The target is the phosphocarrier protein HPr from Clostridia.

Target sequence: MVTEKITVLNPSGLHARPASNFVQTTGQFKSTVHFSKGGNIYNGKSILSVLSACVKYKDEIELQINGSDENKALDFISAAIKNGLGEEIKG

Starting minibinder sequence: SALKKQFLELMKEVKNNPELRRRNLDKVLEVFMEMAFDDPDFEEEDIRMFAKLAKLEGKKKKFVKRIKKREKKAGPKARKNLKKAAKVIEKA

Folding the sequences together gives this model.
């Protein structure tokens, strides 16, 4: 299992469009993908779970990735979040 | 498209689970409006599927109002899709 803490900088958080891009990205890997926010754990491969997390601008999440491709998954998924998941980010 | 695929998966999840539907149909609307905004595959059948759930939850008027509000901020292509969606939902 590998983990990384990431601050989400999408201006409207992980709303429908970046949430969809996130799930499409996580679905490319064999590893399980979860993230924590506010003491709760969410399934990063479920669009409903991601939307239910209500991740807002400047919220911190902790990625939790476990499986045979976990290192590749962490590198790719964390970069995708930091790049805004198809949206322009704001510092 | 990825948005259409995610929308259809959401519809399947909420259609078969009334508690999930009650709590999350507003989130399904947000995905629906983004799909209607820029998806070249947007079809009236997708609108009818969503409209049935909005009717079951007694949310037709609320959702039509939200779609019309989104129309005011949309460009010509997305506005056309959103107007069509609002009309279908009103008539459901």
């Amino acid at each position: 299992m590998v983990t990384e803490k990431i601050t989400v900088l999408n201006p409207s958080g992980l709303h429908a469009r970046p949430a969809s891009n996130f799930v499409q990205t996580t679905g490319q890997f064999k590893s399980t993908v979860h993230f924590s926010k506010g003491g709760n754990i969410y399934n990063g491969k479920s669009i409903l779970s991601v939307l239910s997390a209500c991740v807002k601008y400047k919220d911190e999440i902790e990625l939790q990735i476990n499986g045979s491709d976990e290192n590749k998954a962490l590198d790719f998924i964390s970069a995708a979040i930091k790049n805004g998941l198809g949206e322009e980010i704001k510092g | 498209s990825a948005l259409k695929k995610q929308f259809l998966e959401l519809m399947k999840e909420v259609k078969n689970n009334p508690e999930l539907r009650r709590r999350n149909l507003d989130k399904v609307l947000e995905v629906f409006m983004e799909m209607a905004f820029d998806d070249p595959d947007f079809e009236e059948e997708d609108i009818r599927m969503f409209a049935k759930l909005a009717k079951l939850e007694g949310k037709k008027k609320k959702f039509v109002k939200r779609i019309k509000k989104r129309e005011k901020k949309a460009g010509p292509k997305a506005r056309k899709n959103l107007k069509k969606a609002a009309k279908v939902i009103e008539k459901a």

Every structure and every effect on binding described here is computed, and none has been measured in an experiment.

## Mutant 1: L3F and L10K

The starting design is the first reference. In its first helix, L3 only grazes target A16, R17 and S20, while L10 rests against target I47 and L48. With L3F and L10K together, the design ranks lower.

No reliable bound arrangement emerges, so there are no new contacts to read. A charged lysine beside the hydrophobic I47 and L48 is a plausible cost, but its effect cannot be separated from that of the phenylalanine.

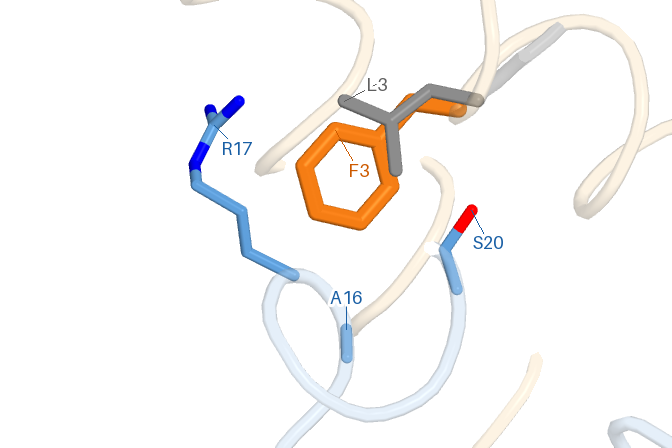
L3F overlaid on the reference pose near target A16, R17 and S20, with the old side chain in gray, the new one in orange and target residues in blue. Each close-up shows one of several predicted models, with close polar atoms joined by dashes; the text goes by what most predictions agree on, which may be fewer bonds.

## Mutant 2: L10A and V14L

L10A shortens the leucine lying against target I47 and L48. V14L lengthens a residue one turn further along helix 1 that has no consistent target contact. The modelled interface improves greatly, and this mutant becomes the reference.

Both A10 and L14 pack against target L48. Binder E13 now reaches L48 too, and binder Q6 picks up target V23. Moving bulk from position 10 to 14 may let the helix settle more closely, although neither mutation can be credited alone.

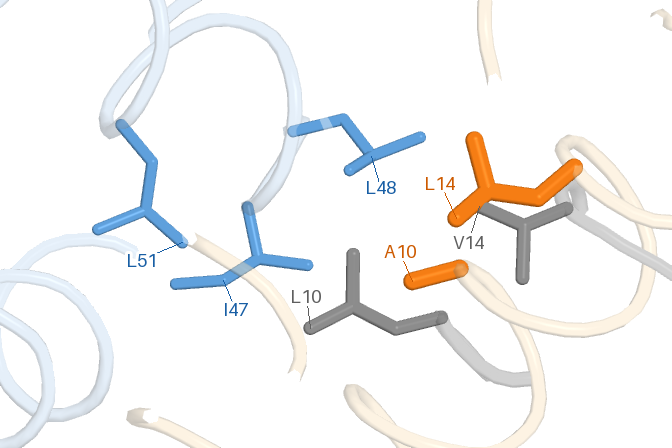
L10A and V14L with target I47, L48 and L51.

## Mutant 3: Q6M and E34K

Binder Q6, in helix 1, hydrogen bonds to the side chain and backbone of target S20 and packs against S20, V23 and I47. Binder E34, in helix 2, forms a salt bridge and a backbone hydrogen bond with target R17. Combining Q6M with E34K is computed to be strongly unfavorable.

The binder has no dependable placement. Methionine lacks glutamine's hydrogen-bonding amide, and lysine brings a positive charge toward an arginine, so either mutation could be responsible.

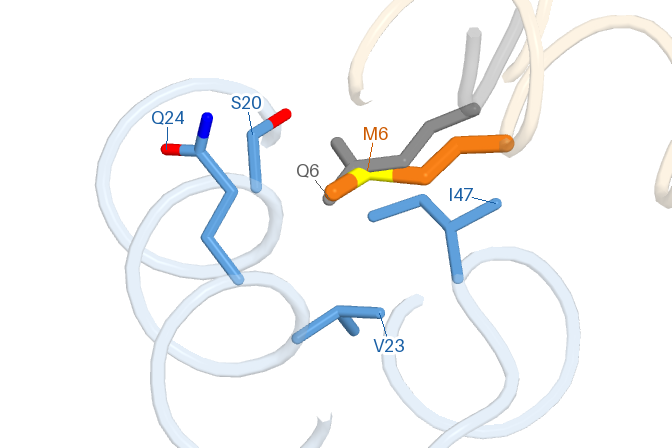
Q6M with target S20, V23, Q24 and I47.

## Mutant 4: L3N and E13L

Both mutations are in helix 1, where L3 brushes target R17 and S20, and E13 lies against target L48. The mutant ranks far below the reference.

Its pose is uncertain, and the contacts offer no explanation, since leucine would seem a natural partner for L48. Asparagine is a poorer helix former than leucine and might loosen the start of the helix.

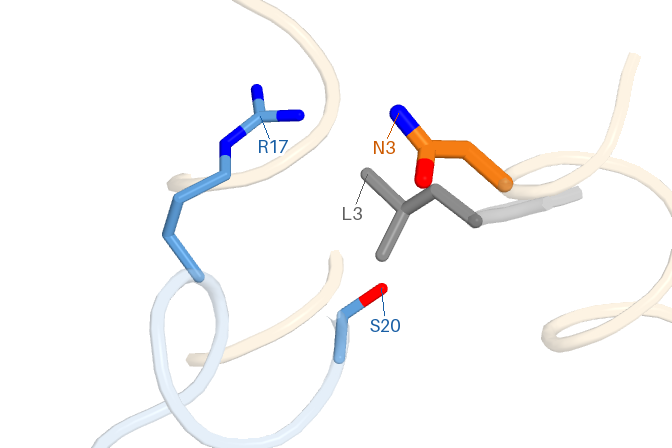
L3N overlaid on the reference pose, with target R17 and S20.

## Mutant 5: A10W

A10W puts the largest side chain in place of the helix 1 alanine that touches target L48. Predicted affinity decreases sharply.

The complex cannot be modelled with confidence. Because this is a single mutation, the loss belongs to position 10. The likely reason is that an indole ring does not fit where the helix approaches target I47 and L48.

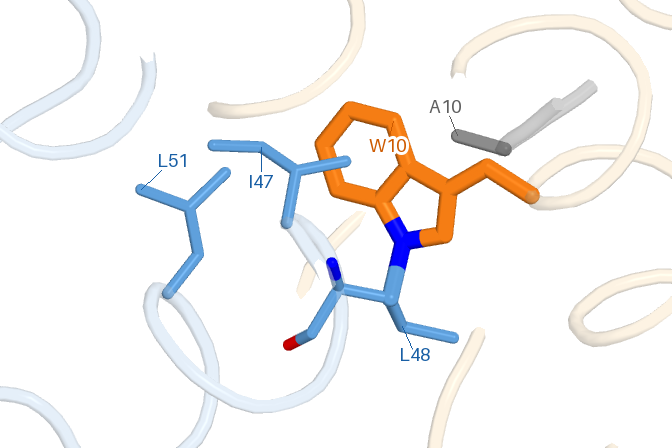
A10W with target I47, L48 and L51.

## Mutant 6: E34L

E34L replaces the helix 2 glutamate that has a salt bridge and a backbone hydrogen bond to target R17. This mutant ranks higher, so E34L joins L10A and V14L in the reference.

L34 packs against R17 without those polar interactions. Arginine has a hydrocarbon stretch beneath its charged tip, which leucine may cover well. Exposed salt bridges also compete with water and can be worth less than they appear.

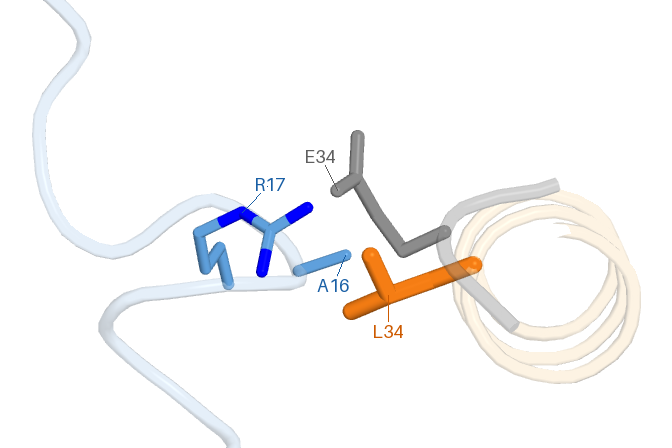
E34L with target A16 and R17.

## Mutant 7: Q6K and A10S

In the reference, Q6 hydrogen bonds to target S20 and nestles among S20, V23 and I47, while binder A10 only skims target I47 and L48. The modelled interface deteriorates badly with Q6K and A10S.

K6 retains only the packing against V23, and S10 touches as lightly as alanine does. Binder V31 gains contact with target A16 and I47, while binder A2 loses target Q24. The missing hydrogen bonds to S20 are the likeliest cause, though a polar serine beside hydrophobic residues may contribute.

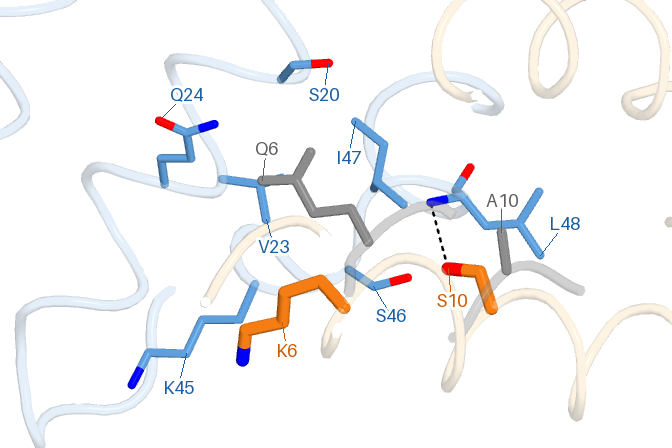
Q6K and A10S with target S20, V23, Q24, I47 and L48 among the residues shown.

## Mutant 8: L20F and V28Y

Two aromatic rings go into helix 2, where binder L20 packs against target L48 and binder V28 just reaches it. The pair is computed to be highly unfavorable.

No trustworthy pose is available. The rings may crowd L48 or disturb the packing between the binder's own helices, and their separate effects are unknown.

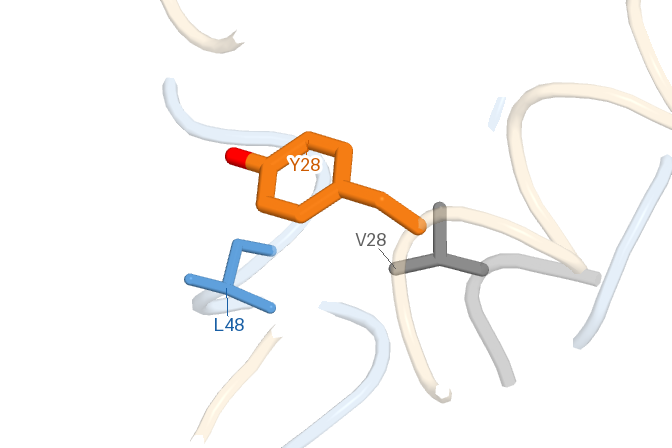
V28Y with target L48.

## Mutant 9: L14Y

L14Y exchanges the helix 1 leucine that sits against target L48 for a tyrosine. The result ranks much lower.

Y14 hardly meets L48, and the binder shifts. Its Q6 trades hydrogen bonds to target S20 for bonds to the backbone of target K45 and I47. Binder A2 leaves target Q24, and binder L3 meets I47. The longer, flatter side chain apparently cannot occupy leucine's place, and the new contacts do not compensate.

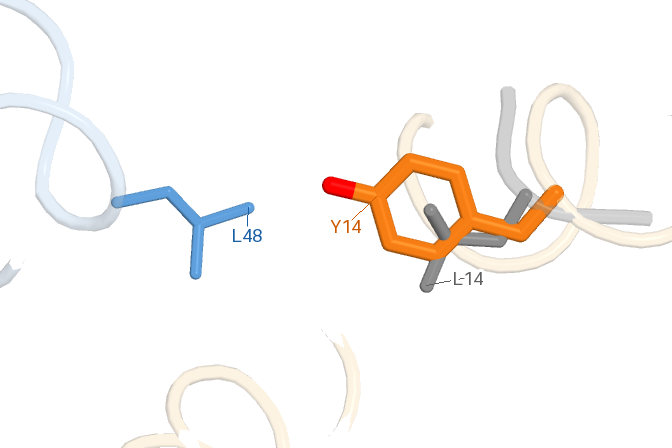
L14Y with target L48, the reference binder overlaid on the mutant's pose.

## Mutant 10: A2V and E30K

Binder A2, near the start of helix 1, packs against target Q24, and E30 in helix 2 makes glancing contact with target A16. With A2V and E30K, predicted affinity decreases.

V2 contacts target V23 instead, and K30 packs against A16. Binder L3 and A10 gain packing with target S20 and L48, respectively. Binder Q6, however, loses its hold on S20 and bonds to the backbone of target K45. That displacement may explain the loss, but either mutation could cause it.

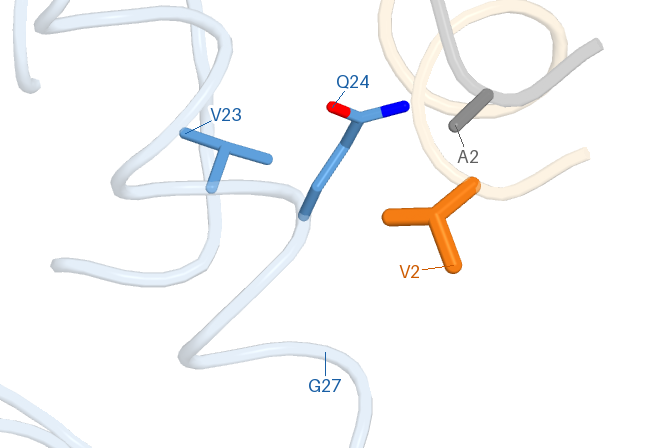
A2V with target V23, Q24 and G27.

## Mutant 11: L20R

L20R introduces a charge at a helix 2 position that packs against target L48. The ranking is essentially unchanged, and the reference keeps its leucine.

R20 has only marginal contact with L48. This suggests that packing from binder position 20 contributes little, perhaps because it lies at the rim, where a flexible side chain can turn toward solvent.

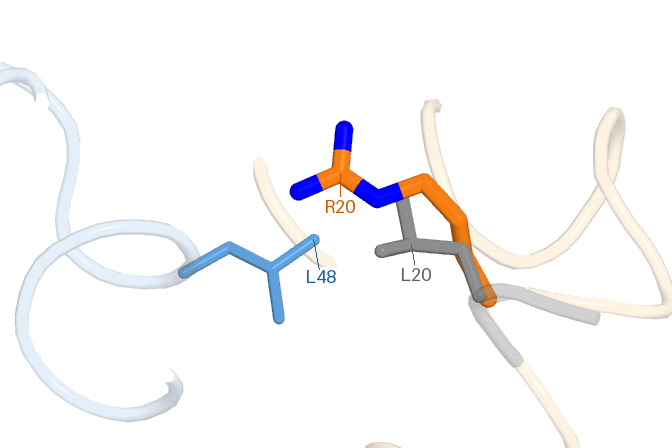
L20R with target L48.

## Mutant 12: A2E and K27V

A2E alters the helix 1 alanine beside target Q24, and K27V shortens a helix 2 lysine that lies across target L51 and S52. The modelled interface deteriorates.

E2 still touches Q24, while V27 keeps L51 but no longer reaches S52. Valine's shorter reach and weaker helix preference are reasonable suspects, though the added charge at position 2 cannot be excluded.

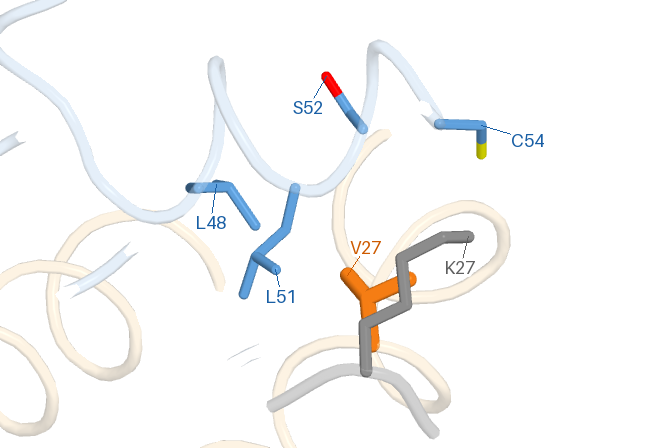
K27V with target L48, L51, S52 and C54.

## Mutant 13: A10Y and L20W

Binder A10 lightly touches target I47 and L48, and binder L20 rests on L48 from helix 2. Enlarging both through A10Y and L20W is computed to be unfavorable.

Y10 packs against I47 and L48 and hydrogen bonds to target S46 and the L48 backbone, while W20 stays on L48. Yet the binder moves much as it does with L14Y: Q6 leaves target S20 for the backbone of K45 and I47, binder A2 loses target Q24, and binder L3 meets I47. Accommodating the rings seems to cost more than their contacts return.

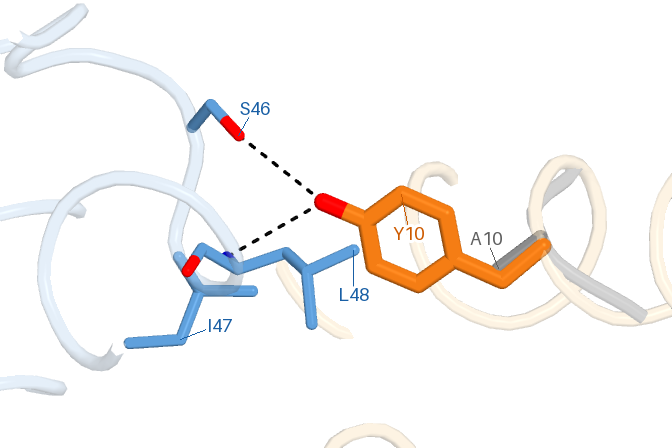
A10Y with target S46, I47 and L48, the reference binder overlaid on the mutant's pose.

## Mutant 14: E30H

E30H changes a helix 2 glutamate that scarcely reaches target A16. There is a large decrease in predicted affinity.

H30 packs against A16, and binder N24 gains a hydrogen bond to target S52, so the contacts do not explain the result. Both mutants that remove this glutamate rank lower, which may point to a role for its negative charge near target R17.

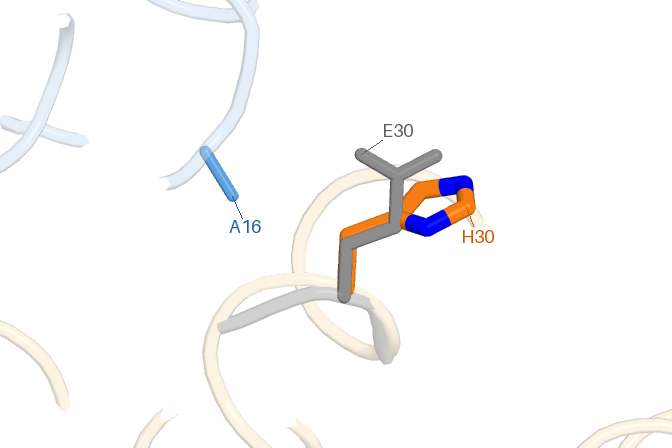
E30H with target A16.

## Mutant 15: A2G and L3F

At the start of helix 1, A2 packs against target Q24 and L3 brushes target S20. The mutant carrying A2G and L3F ranks below the reference.

G2 largely loses Q24, while F3 packs against both S20 and Q24. Binder N24 and K27 gain hydrogen bonds to target S52 and the L51 backbone, respectively. Glycine's missing methyl group and flexibility may outweigh these additions. However, L3F also appears in the lower-ranking first mutant and could share the blame.

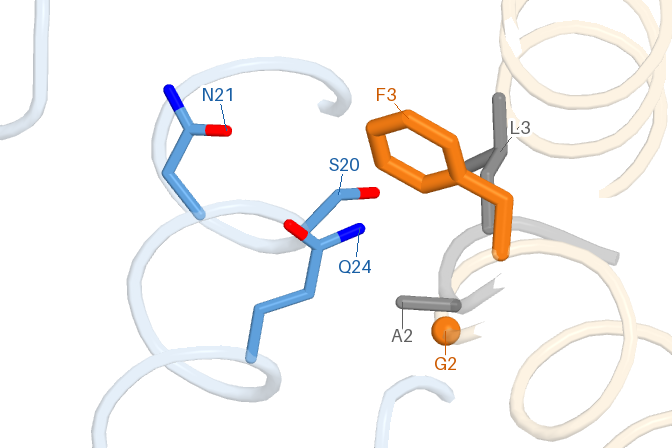
A2G and L3F with target S20, N21 and Q24.

## Mutant 16: V31L

V31L extends a helix 2 valine that is only loosely in touch with target A16, I47 and L51. Predicted affinity increases, and the mutation is carried into the reference.

L31 packs against I47. The extra carbon probably closes a small hydrophobic gap, and leucine also suits a helix better than valine does.

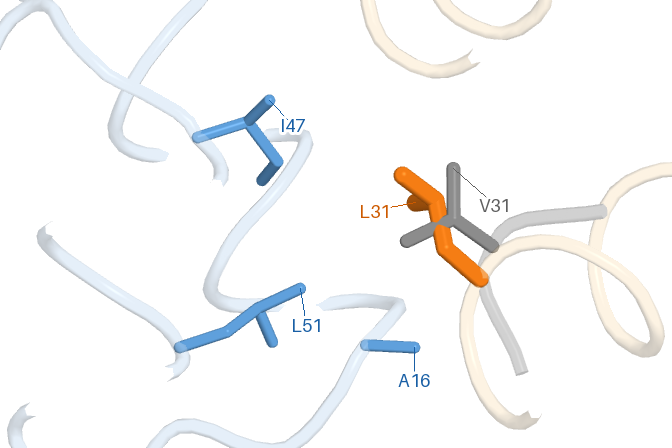
V31L with target A16, I47 and L51.

## Mutant 17: Q6N

Q6N keeps the amide but removes a methylene from the helix 1 residue that hydrogen bonds to target S20 and packs against S20, V23 and I47. The modelled interface deteriorates severely, so the reference retains Q6.

N6 still bonds to the side chain and backbone of S20 and still touches I47, but it no longer packs against S20 or V23. Hydrogen bonding alone therefore seems insufficient here, and glutamine's length appears to matter too.

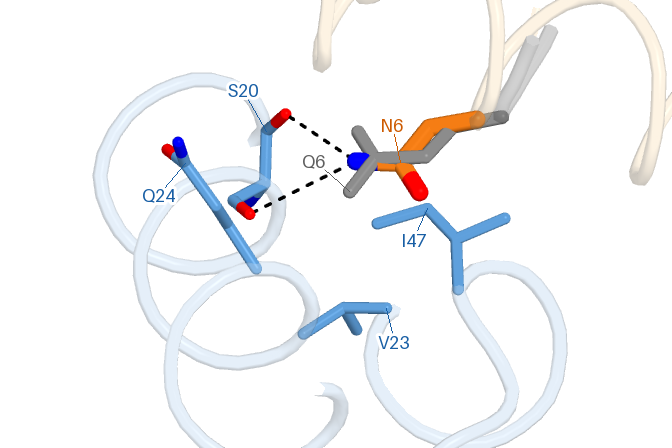
Q6N with target S20, V23, Q24 and I47.

## What the predictions favor

The best design is mutant 16, which carries L10A, V14L, V31L and E34L. It ranks far above the starting design, and its interface is predicted with confidence.

Final sequence: SALKKQFLEAMKELKNNPELRRRNLDKVLELFMLMAFDDPDFEEEDIRMFAKLAKLEGKKKKFVKRIKKREKKAGPKARKNLKKAAKVIEKA

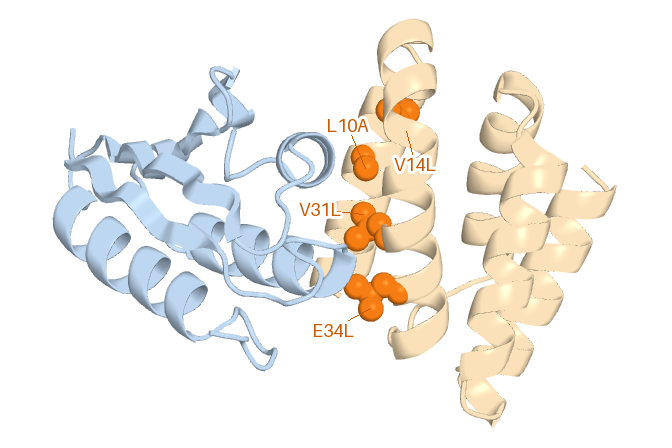
The whole final complex, with the target in pale blue, the binder in pale orange and side chains that differ from the start as orange spheres.

The predictions favor well-fitted aliphatic side chains around the target's hydrophobic I47 and L48. On the binder, that means a small alanine at position 10, leucine at 14 against L48 and leucine at 31 against I47. Binder E13, L20 and N24 also surround L48, with position 20 tolerating arginine. The long K27 side chain extends the interface across target L51, S52 and C54.

On the target's neighboring helix, glutamine is favored at binder position 6, where it both hydrogen bonds to target S20 and reaches V23. Binder A2 rests against target Q24. At target R17, leucine is preferred to glutamate at binder position 34, while binder D38 supplies a salt bridge. Binder E30 is worth keeping despite its slight contact.

The predictions argue against large aromatic residues at binder positions 10 and 14, a shorter side chain at 6, histidine at 30, and changes that pull Q6 away from target S20. Lysine at 6, 10, 30 or 34 also looks risky, although each appears only alongside another mutation. Added contacts are a poor guide when they come with a shift of the whole binder.